# Mutations in a helical minibinder against an archaeal CBS domain-containing protein

The target, a CBS domain-containing protein from Archaea: MVAVVKIMTSDVVTLDESKTVLDACNLFRAKKIGSVITLKAGRATGILTERDVVERVVCTGKSAGKTYLKDVMSSPLLTIDPLSSMEWASQMMIENKVKKLGVVEKGSLIGVITATDIVRAEPKMYEEFLKLWIPHFKR

The starting binder, of 86 residues: SPEAEADQRELDRLRDLNGDEFDALMALPDYVQNNPGIRDSNSPEARRERARVEREQEQHIANFFALYAQYEVLKARMERRAAAAQ

Predicted complex (target, then binder):
């Protein structure tokens, strides 16, 4: 059993969800991070990654300076305890059809765990996630 | 041992490549969902782009399973080496 805290991304940077994708991209560059957690009134509401910017903004022809985080972020941000197993995290992702979970300890967001983090740690989990996200997959 | 260290480095490389293939694959549904001109249109251009996306998905799946097969062979070798050293 591997605890979420052992495989999660612990570099958590936040930005209000009313800010723009350009604001997030400036943070990606300045802090050398791959994701931001979005807030509304101080509470975590979602997540946006560099990959999300590529797929949801750039490749769709949207302007980063005119696109708000709330409009392209993954939301809601479901949460999990850092001592939970990666198996439990994967089950939560599958049951709730989300690829990312916030990791919260004593009310504080301390990290993010993704389906990719789990697959890197345990490649056999690949098929479970694939069946969910690519429904024509037969293996 | 140098052999065990080389195997561990290769295992880590295969894990990273598998993760990269998975990450790229999982981004493709988002791309389609967030582009109504591709998702909702019956134009020849939209149909071609959806077909391209499906081929890209199939390629990532094929790549992942090829890497996973190498991973399994390597992991079995590492397990045999560890058992022989006991």
């Amino acid at each position: 059993m591997v605890a979420v805290v052992k495989i999660m991304t612990s570099d958590v940077v936040t930005l209000d969800e009313s800010k723009t994708v350009l604001d997030a991209c400036n943070l990606f560059r300045a802090k050398k991070i791959g994701s931001v957690i979005t807030l509304k009134a101080g509470r975590a509401t979602g997540i946006l990654t560099e990959r999300d910017v590529v797929e949801r903004v750039v490749c769709t022809g949207k302007s980063a300076g005119k696109t708000y985080l709330k409009d392209v972020m993954s939301s809601p941000l479901l949460t999990i305890d850092p001592l939970s197993s990666m198996e439990w995290a994967s089950q939560m992702m599958i049951e709730n059809k989300v690829k990312k979970l916030g990791v919260v300890e004593k009310g504080s967001l301390i990290g993010v765990i993704t389906a990719t983090d789990i697959v890197r740690a345990e490649p056999k989990m690949y098929e479970e996630f694939l069946k969910l996200w690519i429904p024509h997959f037969k293996r | 041992s140098p052999e065990a260290e080389a195997d561990q480095r290769e295992l880590d490389r295969l894990r990273d490549l598998n993760g990269d293939e998975f990450d790229a694959l999982m981004a493709l549904p988002d791309y389609v969902q967030n582009n109504p001109g591709i998702r909702d249109s019956n134009s020849p251009e939209a149909r071609r782009e959806r077909a391209r996306v499906e081929r890209e998905q199939e390629q990532h799946i094929a790549n992942f399973f090829a890497l996973y097969a190498q991973y399994e062979v390597l992991k079995a070798r590492m397990e045999r080496r560890a058992a022989a050293a006991q």

The target site centres on a helical surface bearing Val119, Pro123, Tyr126, Phe129, Leu130 and Trp133, bordered by the basic Arg51, Lys99 and Arg120 and a terminal loop ending at Arg139. The binder engages it through helices 1 and 3. Residues numbered above 86 belong to the target; lower numbers denote the binder unless marked otherwise. All structures and outcomes here are computed predictions, untested by experiment.

Each design mutates the best one so far, the incumbent.

## Arg15Gln/Pro29Glu

For the Arg15Gln/Pro29Glu variant, predicted affinity improves. In helix 1, Arg15 only grazes the target, whereas Gln15 hydrogen-bonds to the Arg120 backbone. Glu29 retains proline's contact with Ile134 and may suit a helix better. Either could be responsible, and both are carried forward.

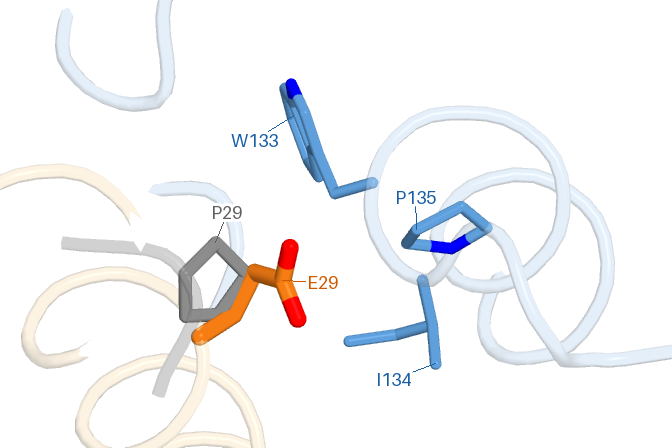
Pro29Glu beside target Trp133, Ile134 and Pro135, with the old side chain gray, the new orange and target residues blue. These views use one predicted model apiece and draw its polar contacts as dashes; the discussion ignores those that don't recur across predictions.

## Phe22Ile/Glu54Ser

The Phe22Ile/Glu54Ser mutant is expected to bind far less avidly than the incumbent. Phe22 in helix 1 nestles among Ala115, Thr116, Val119, Tyr126, Phe129 and Trp133, while Glu54 in helix 3 touches His136. The mutant cannot be placed reliably, plausibly because isoleucine underfills the ring's pocket.

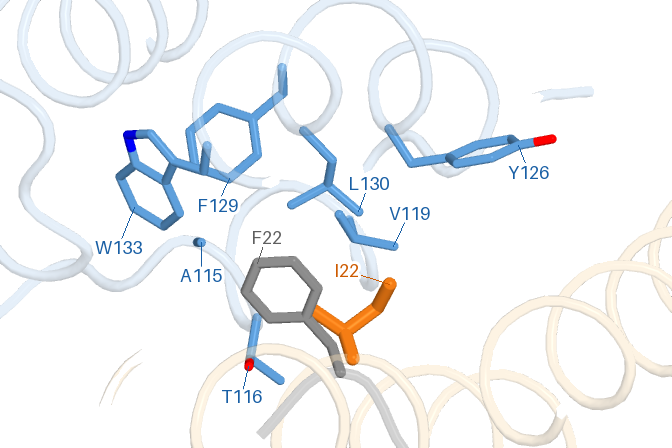
Phe22Ile among target Val119, Tyr126, Phe129 and Trp133.

## Asp16Glu/Leu25Lys

The modelled interaction between the target and the Asp16Glu/Leu25Lys variant suffers greatly. In the incumbent's helix 1, Asp16 pairs with Arg120 and Leu25 lies against Tyr126, Leu130 and Ile134. No dependable complex emerges; a charge on that hydrophobic patch is one possible cause.

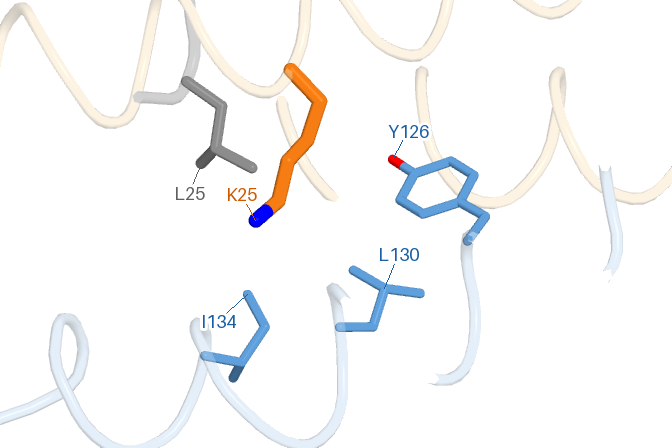
Leu25Lys beside target Tyr126, Leu130 and Ile134.

## Ala27Asp/Phe65Tyr

The binder is altered by Ala27Asp/Phe65Tyr. Its predicted grip stays about as it was. Asp27 replaces alanine's packing with a salt bridge to target Arg51, and Tyr65 hydrogen-bonds to Glu127. Position 65 loses Tyr126 and Arg139, however, and the Asp16–Arg120 bridge breaks, perhaps cancelling the gains. The incumbent stands.

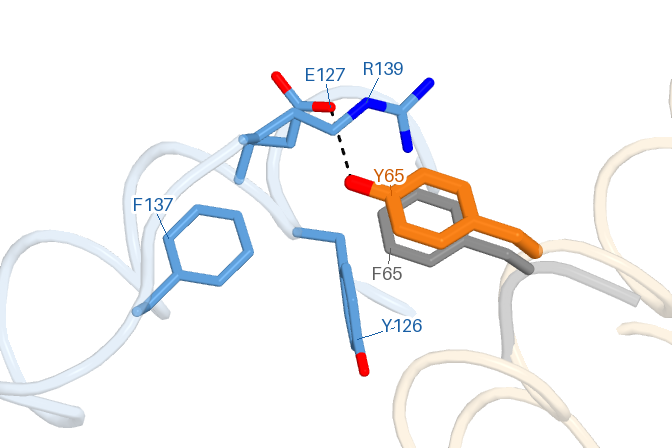
Phe65Tyr beside target Tyr126, Glu127 and Arg139.

## Glu29His/Asn34Asp

Should Glu29His/Asn34Asp be made, recognition is predicted to deteriorate sharply. Position 29 moves from Ile134 to Trp133. Position 34 leaves target Arg56 to pair with target Arg51, but its new carboxylate approaches target Glu55, which may repel it. The binder shifts, losing the Leu25–Leu130 and Met26–Ile134 contacts.

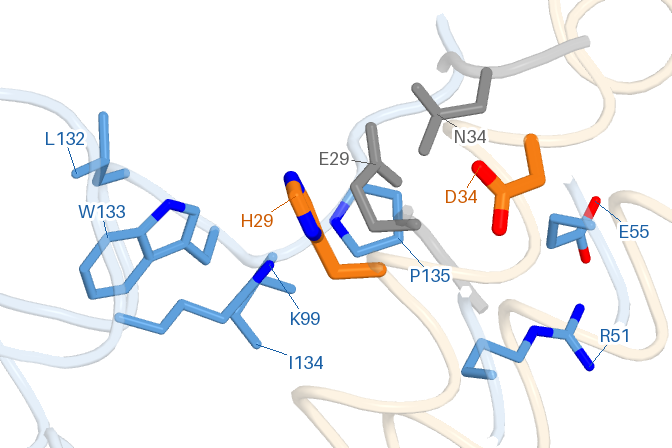
Glu29His/Asn34Asp with target Arg51, Glu55, Trp133 and Ile134.

## Gln15Lys/Gly19Ile

For the Gln15Lys/Gly19Ile variant, computed affinity declines. Ile19 meets Thr116, Val119 and Arg120, where glycine offers little, but Lys15 forfeits the backbone hydrogen bond and Asp20 loses its bridge to Arg120. Added bulk and positive charge may both disturb this arginine.

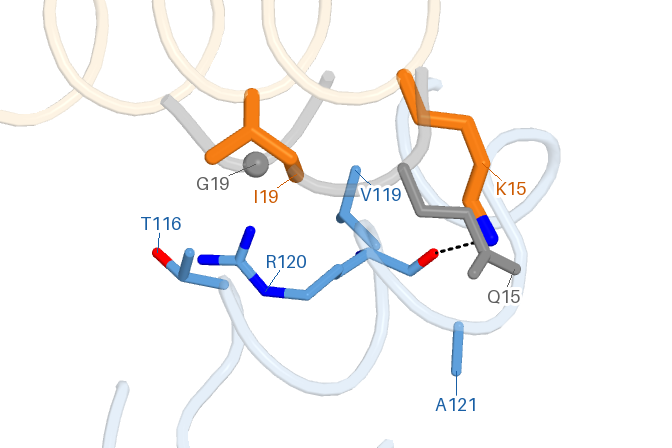
Gln15Lys/Gly19Ile near target Thr116, Val119 and Arg120.

## Gln15Leu/Phe22Leu/Glu29Gln

The Gln15Leu/Phe22Leu/Glu29Gln mutant is predicted to bind much less avidly. Leu15 still touches Arg120 without the hydrogen bond, and Gln29 spreads onto Trp133 and Pro135. Leu22 merely brushes Leu130 and Trp133, while Leu25 and Met26 also lose packing. An aliphatic residue again seems a poor substitute for Phe22.

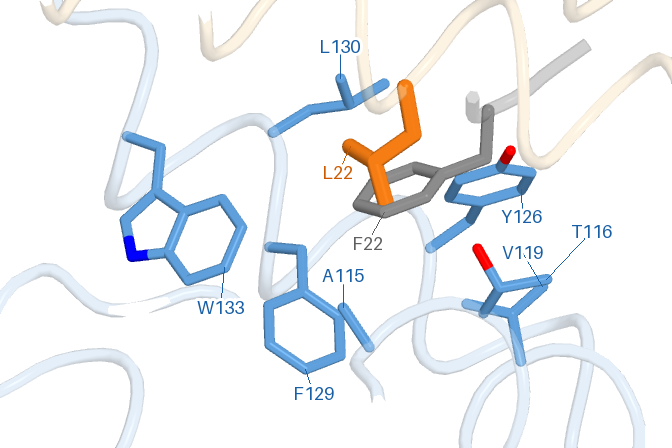
Phe22Leu among target Tyr126, Phe129, Leu130 and Trp133.

## Gly19Ala/Ile61Asp

The modelled interaction with the Gly19Ala/Ile61Asp variant benefits greatly. Ala19 rests its methyl group on Arg120. In helix 3, Ile61 touches Leu130, whereas Asp61 hydrogen-bonds to Tyr126, contacts Phe137 and forms a salt bridge with Arg139. The carboxylate may secure the target's basic tail while alanine steadies helix 1. Despite losing the Asp20–Arg120 bridge and some Leu25 packing, this design becomes the incumbent.

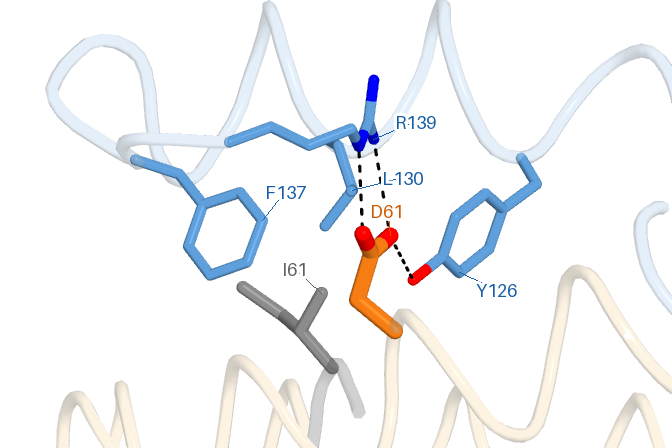
Ile61Asp with target Tyr126, Leu130, Phe137 and Arg139.

## Gln57Asn/Glu58Met

Altering helix 3 by Gln57Asn/Glu58Met leaves the predicted grip essentially unchanged. Asn57 preserves glutamine's contact with Phe137, and Met58 settles on the same ring, which glutamate only skims. This extra packing brings no evident advantage, and neither mutation is retained.

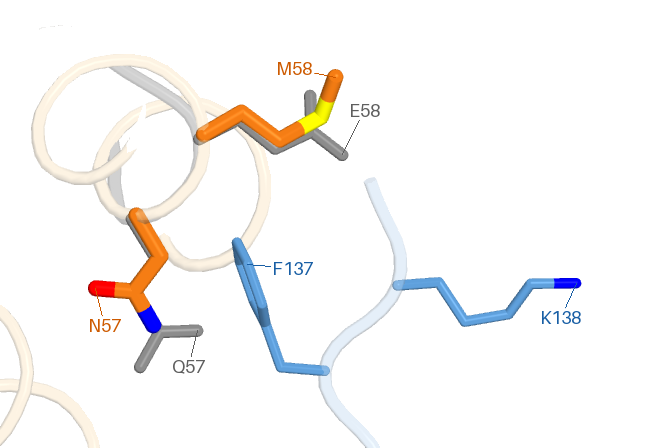
Gln57Asn/Glu58Met near target Phe137 and Lys138, with the old binder overlaid on the new pose.

## Asn18Met/Tyr31Lys/Ala62Arg

Should Asn18Met/Tyr31Lys/Ala62Arg be made, recognition is expected to improve. Met18 in helix 1 lies against the nonpolar ring of Pro123, which asparagine scarcely reaches. Positions 31 and 62 have no stable target contact before or after, so contacts cannot explain any contribution of theirs. All three mutations enter the incumbent.

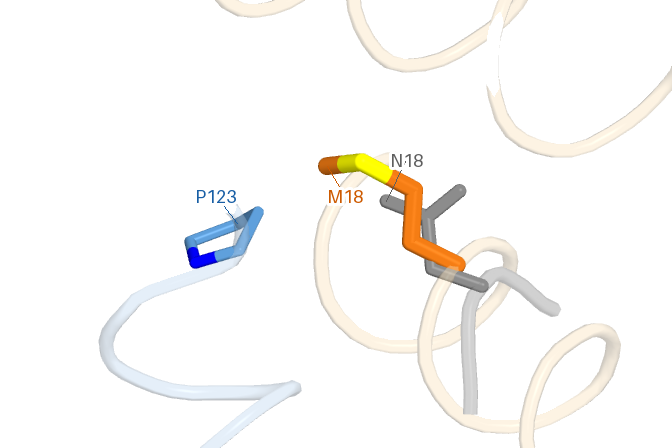
Asn18Met beside target Pro123.

## Met18Leu/Phe64Lys

For the Met18Leu/Phe64Lys variant, predicted affinity falls. Leu18 keeps the Pro123 contact. Lys64 pairs with Glu127, but gives up phenylalanine's packing on Val119 and Pro123 and approaches the like-charged Arg139; the Asp61–Tyr126 hydrogen bond also disappears. The new salt bridge apparently cannot repay these losses.

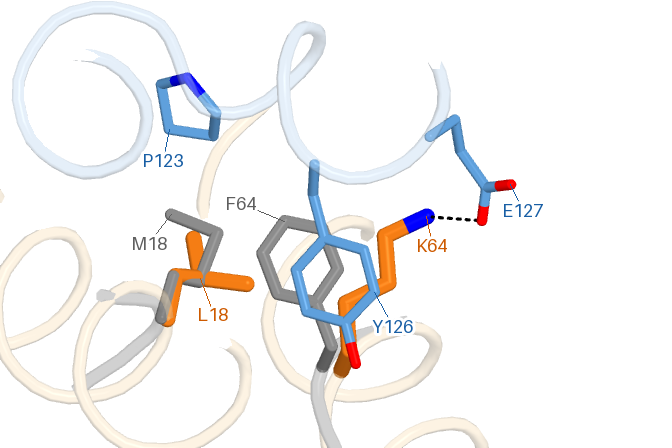
Met18Leu/Phe64Lys near target Pro123, Tyr126 and Glu127, with the old binder overlaid on the new pose.

## Leu25Gln/Asp30Tyr

The Leu25Gln/Asp30Tyr mutant is expected to bind much as the incumbent does. Gln25 exchanges packing on Leu130 for a hydrogen bond to Tyr126. Tyr30 trades salt bridges with target Arg51 and Lys99 for hydrogen bonds to target Asp52 and Arg56. The exchanges appear to balance, and neither is kept.

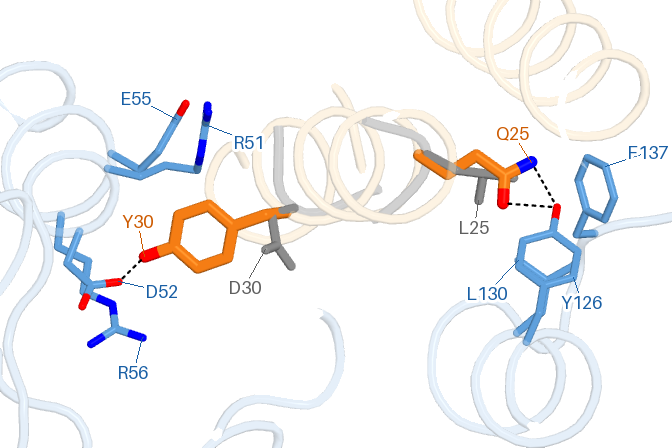
Leu25Gln/Asp30Tyr near target Asp52, Arg56 and Tyr126, with the old binder overlaid on the new pose.

## Gln33Glu/Tyr68Leu

The computed interaction with the Gln33Glu/Tyr68Leu variant is largely unaffected. Glu33 adds a salt bridge to the existing contact with target Arg51, while the smaller Leu68 almost loses Pro123. Gain and loss may offset each other, and the incumbent remains.

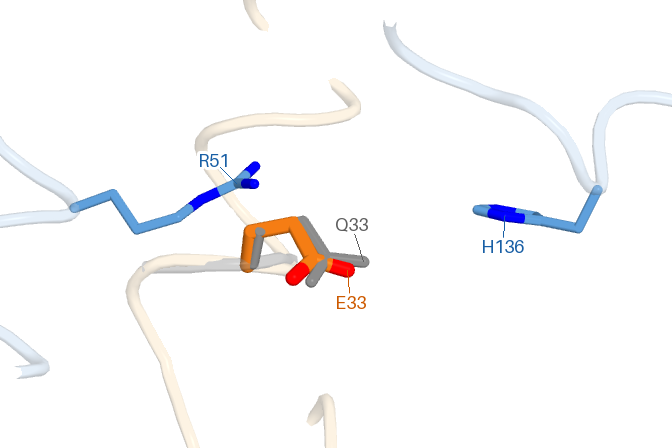
Gln33Glu with target Arg51 and His136.

## Glu29Gln/Asp30Arg/Tyr71Val

The binder is altered by Glu29Gln/Asp30Arg/Tyr71Val. Its predicted grip is thereby loosened. Gln29 keeps Ile134 but lacks glutamate's hydrogen bond to His136. Arg30 pairs with target Glu50 instead of target Arg51 and Lys99, and Val71 falls short of Pro123. Charge reversal beside basic residues plausibly contributes.

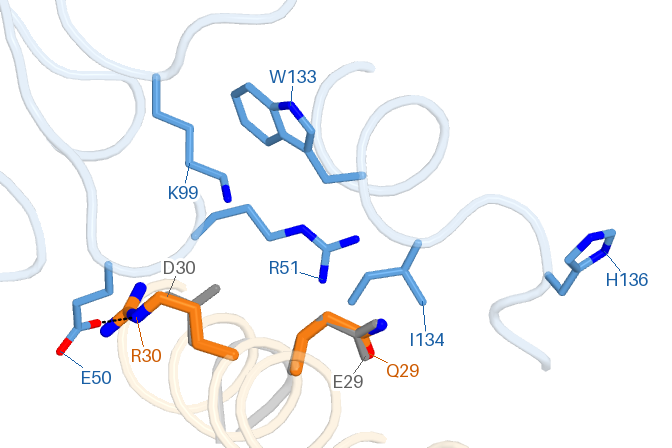
Glu29Gln/Asp30Arg with target Glu50, Arg51, Lys99 and His136.

## Asp23Pro/Glu58Lys/Tyr71Asn

Should Asp23Pro/Glu58Lys/Tyr71Asn be made, recognition is predicted to deteriorate. Pro23 touches Thr116 without aspartate's hydrogen bond and may distort helix 1, where Gln15 releases Arg120. Lys58 contacts Phe137, as glutamate does in this incumbent, while Asn71 loses Pro123.

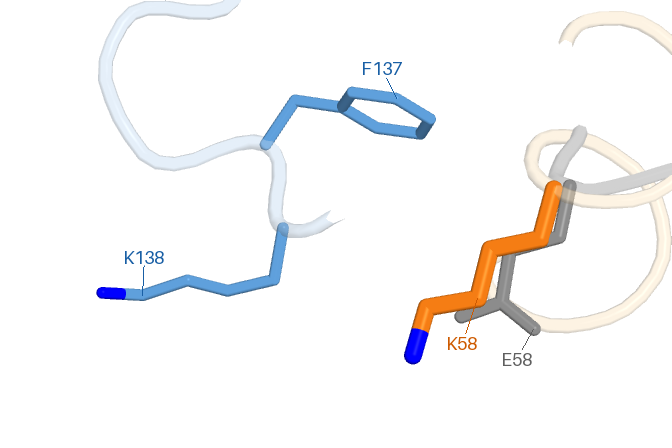
Glu58Lys beside target Phe137 and Lys138.

## Phe22Gln/Glu58Lys

For the Phe22Gln/Glu58Lys variant, predicted affinity drops steeply. No trustworthy binding arrangement is found. Since Lys58 still permits a complex in the preceding design, the likelier cause is a polar amide replacing Phe22 in its largely hydrophobic pocket.

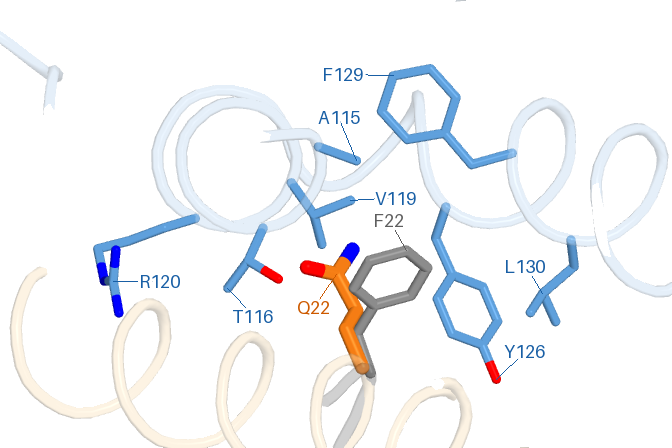
Phe22Gln among target Val119, Tyr126 and Phe129, with the variant overlaid on the earlier design's pose.

## Gln33Glu/Phe65Tyr

The Gln33Glu/Phe65Tyr mutant is expected to bind about as avidly as the incumbent. Glu33 now hardly reaches target Arg51, suggesting that its earlier salt bridge is fragile. Tyr65 again hydrogen-bonds to Glu127 while surrendering contact with Arg139. Neither is adopted.

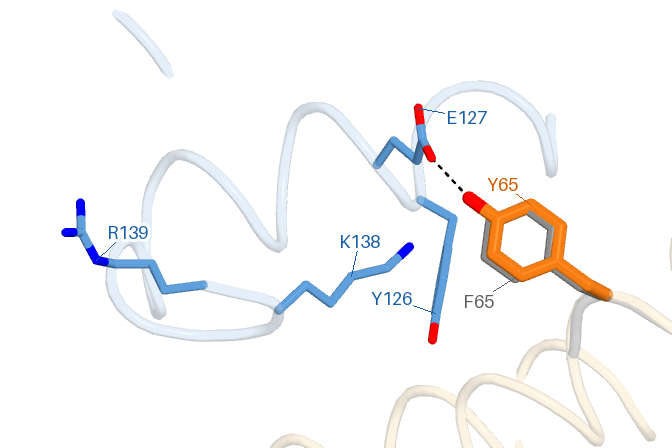
Phe65Tyr with target Tyr126, Glu127 and Arg139.

## Met26Tyr/Glu58Asp/Asp61Val

The modelled interaction with the Met26Tyr/Glu58Asp/Asp61Val variant suffers severely. Tyr26 retains Lys99 but loses Trp133 and Ile134, and Asp58 leaves Phe137 to hydrogen-bond with His136. Val61 lies against Leu130 and Phe137 but cannot reproduce aspartate's bonds to Tyr126 and Arg139, probably an important part of the loss.

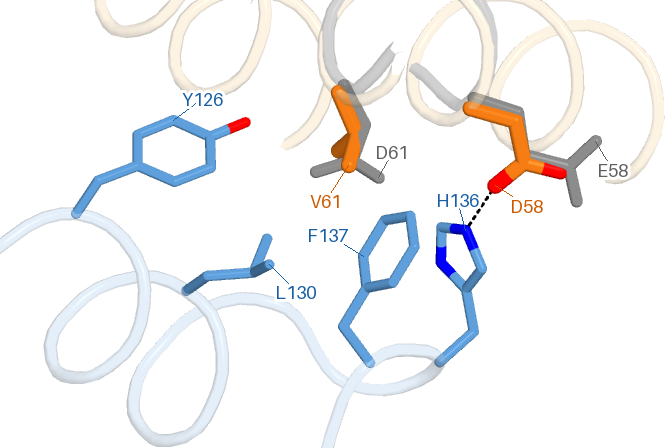
Glu58Asp/Asp61Val near target Tyr126, His136 and Phe137, with the old binder overlaid on the new pose.

## Arg15Gln/Asn18Met/Gly19Ala/Pro29Glu/Tyr31Lys/Ile61Asp/Ala62Arg

The best design overall, predicted to bind far better than the starting binder, is: SPEAEADQRELDRLQDLMADEFDALMALEDKVQNNPGIRDSNSPEARRERARVEREQEQHDRNFFALYAQYEVLKARMERRAAAAQ

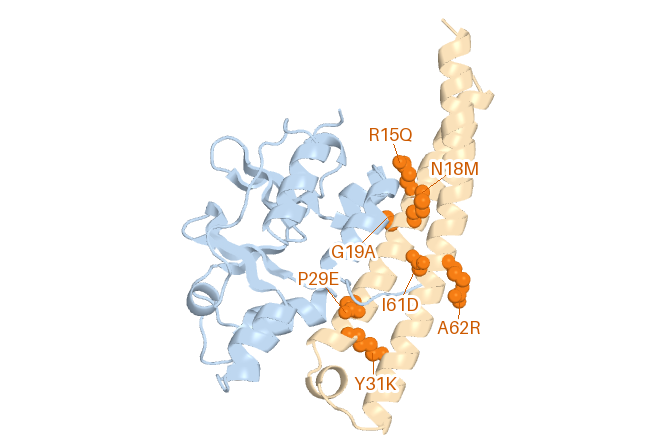
The final complex, with the target pale blue, the binder pale orange and side chains that differ from the start as orange spheres.

The predictions favor a hydrophobic centre with a polar, largely acidic rim. Phe22 appears to be the anchor, since every design replacing it fares far worse, although each also carries other mutations. Around it, Met26 covers Trp133 and Ile134, Phe64 and Phe65 meet Tyr126, and Met18, Tyr68 and Tyr71 gather on Pro123.

At the rim, the models favor Asp61 facing Tyr126 and Arg139, Asp30 facing target Arg51 and Lys99, and hydrogen bonds from Asp23 to Thr116 and Glu29 to His136. Arg120 is best served by Gln15, Asp16 and a small alanine at 19. Positions 33, 57 and 65 appear to tolerate conservative changes.

The predictions argue against lysine at the packing positions 25 and 64, proline at 23, charge reversal at 30 and aliphatic residues at 61. Because no mutation is examined alone, each preference remains an inference from combinations.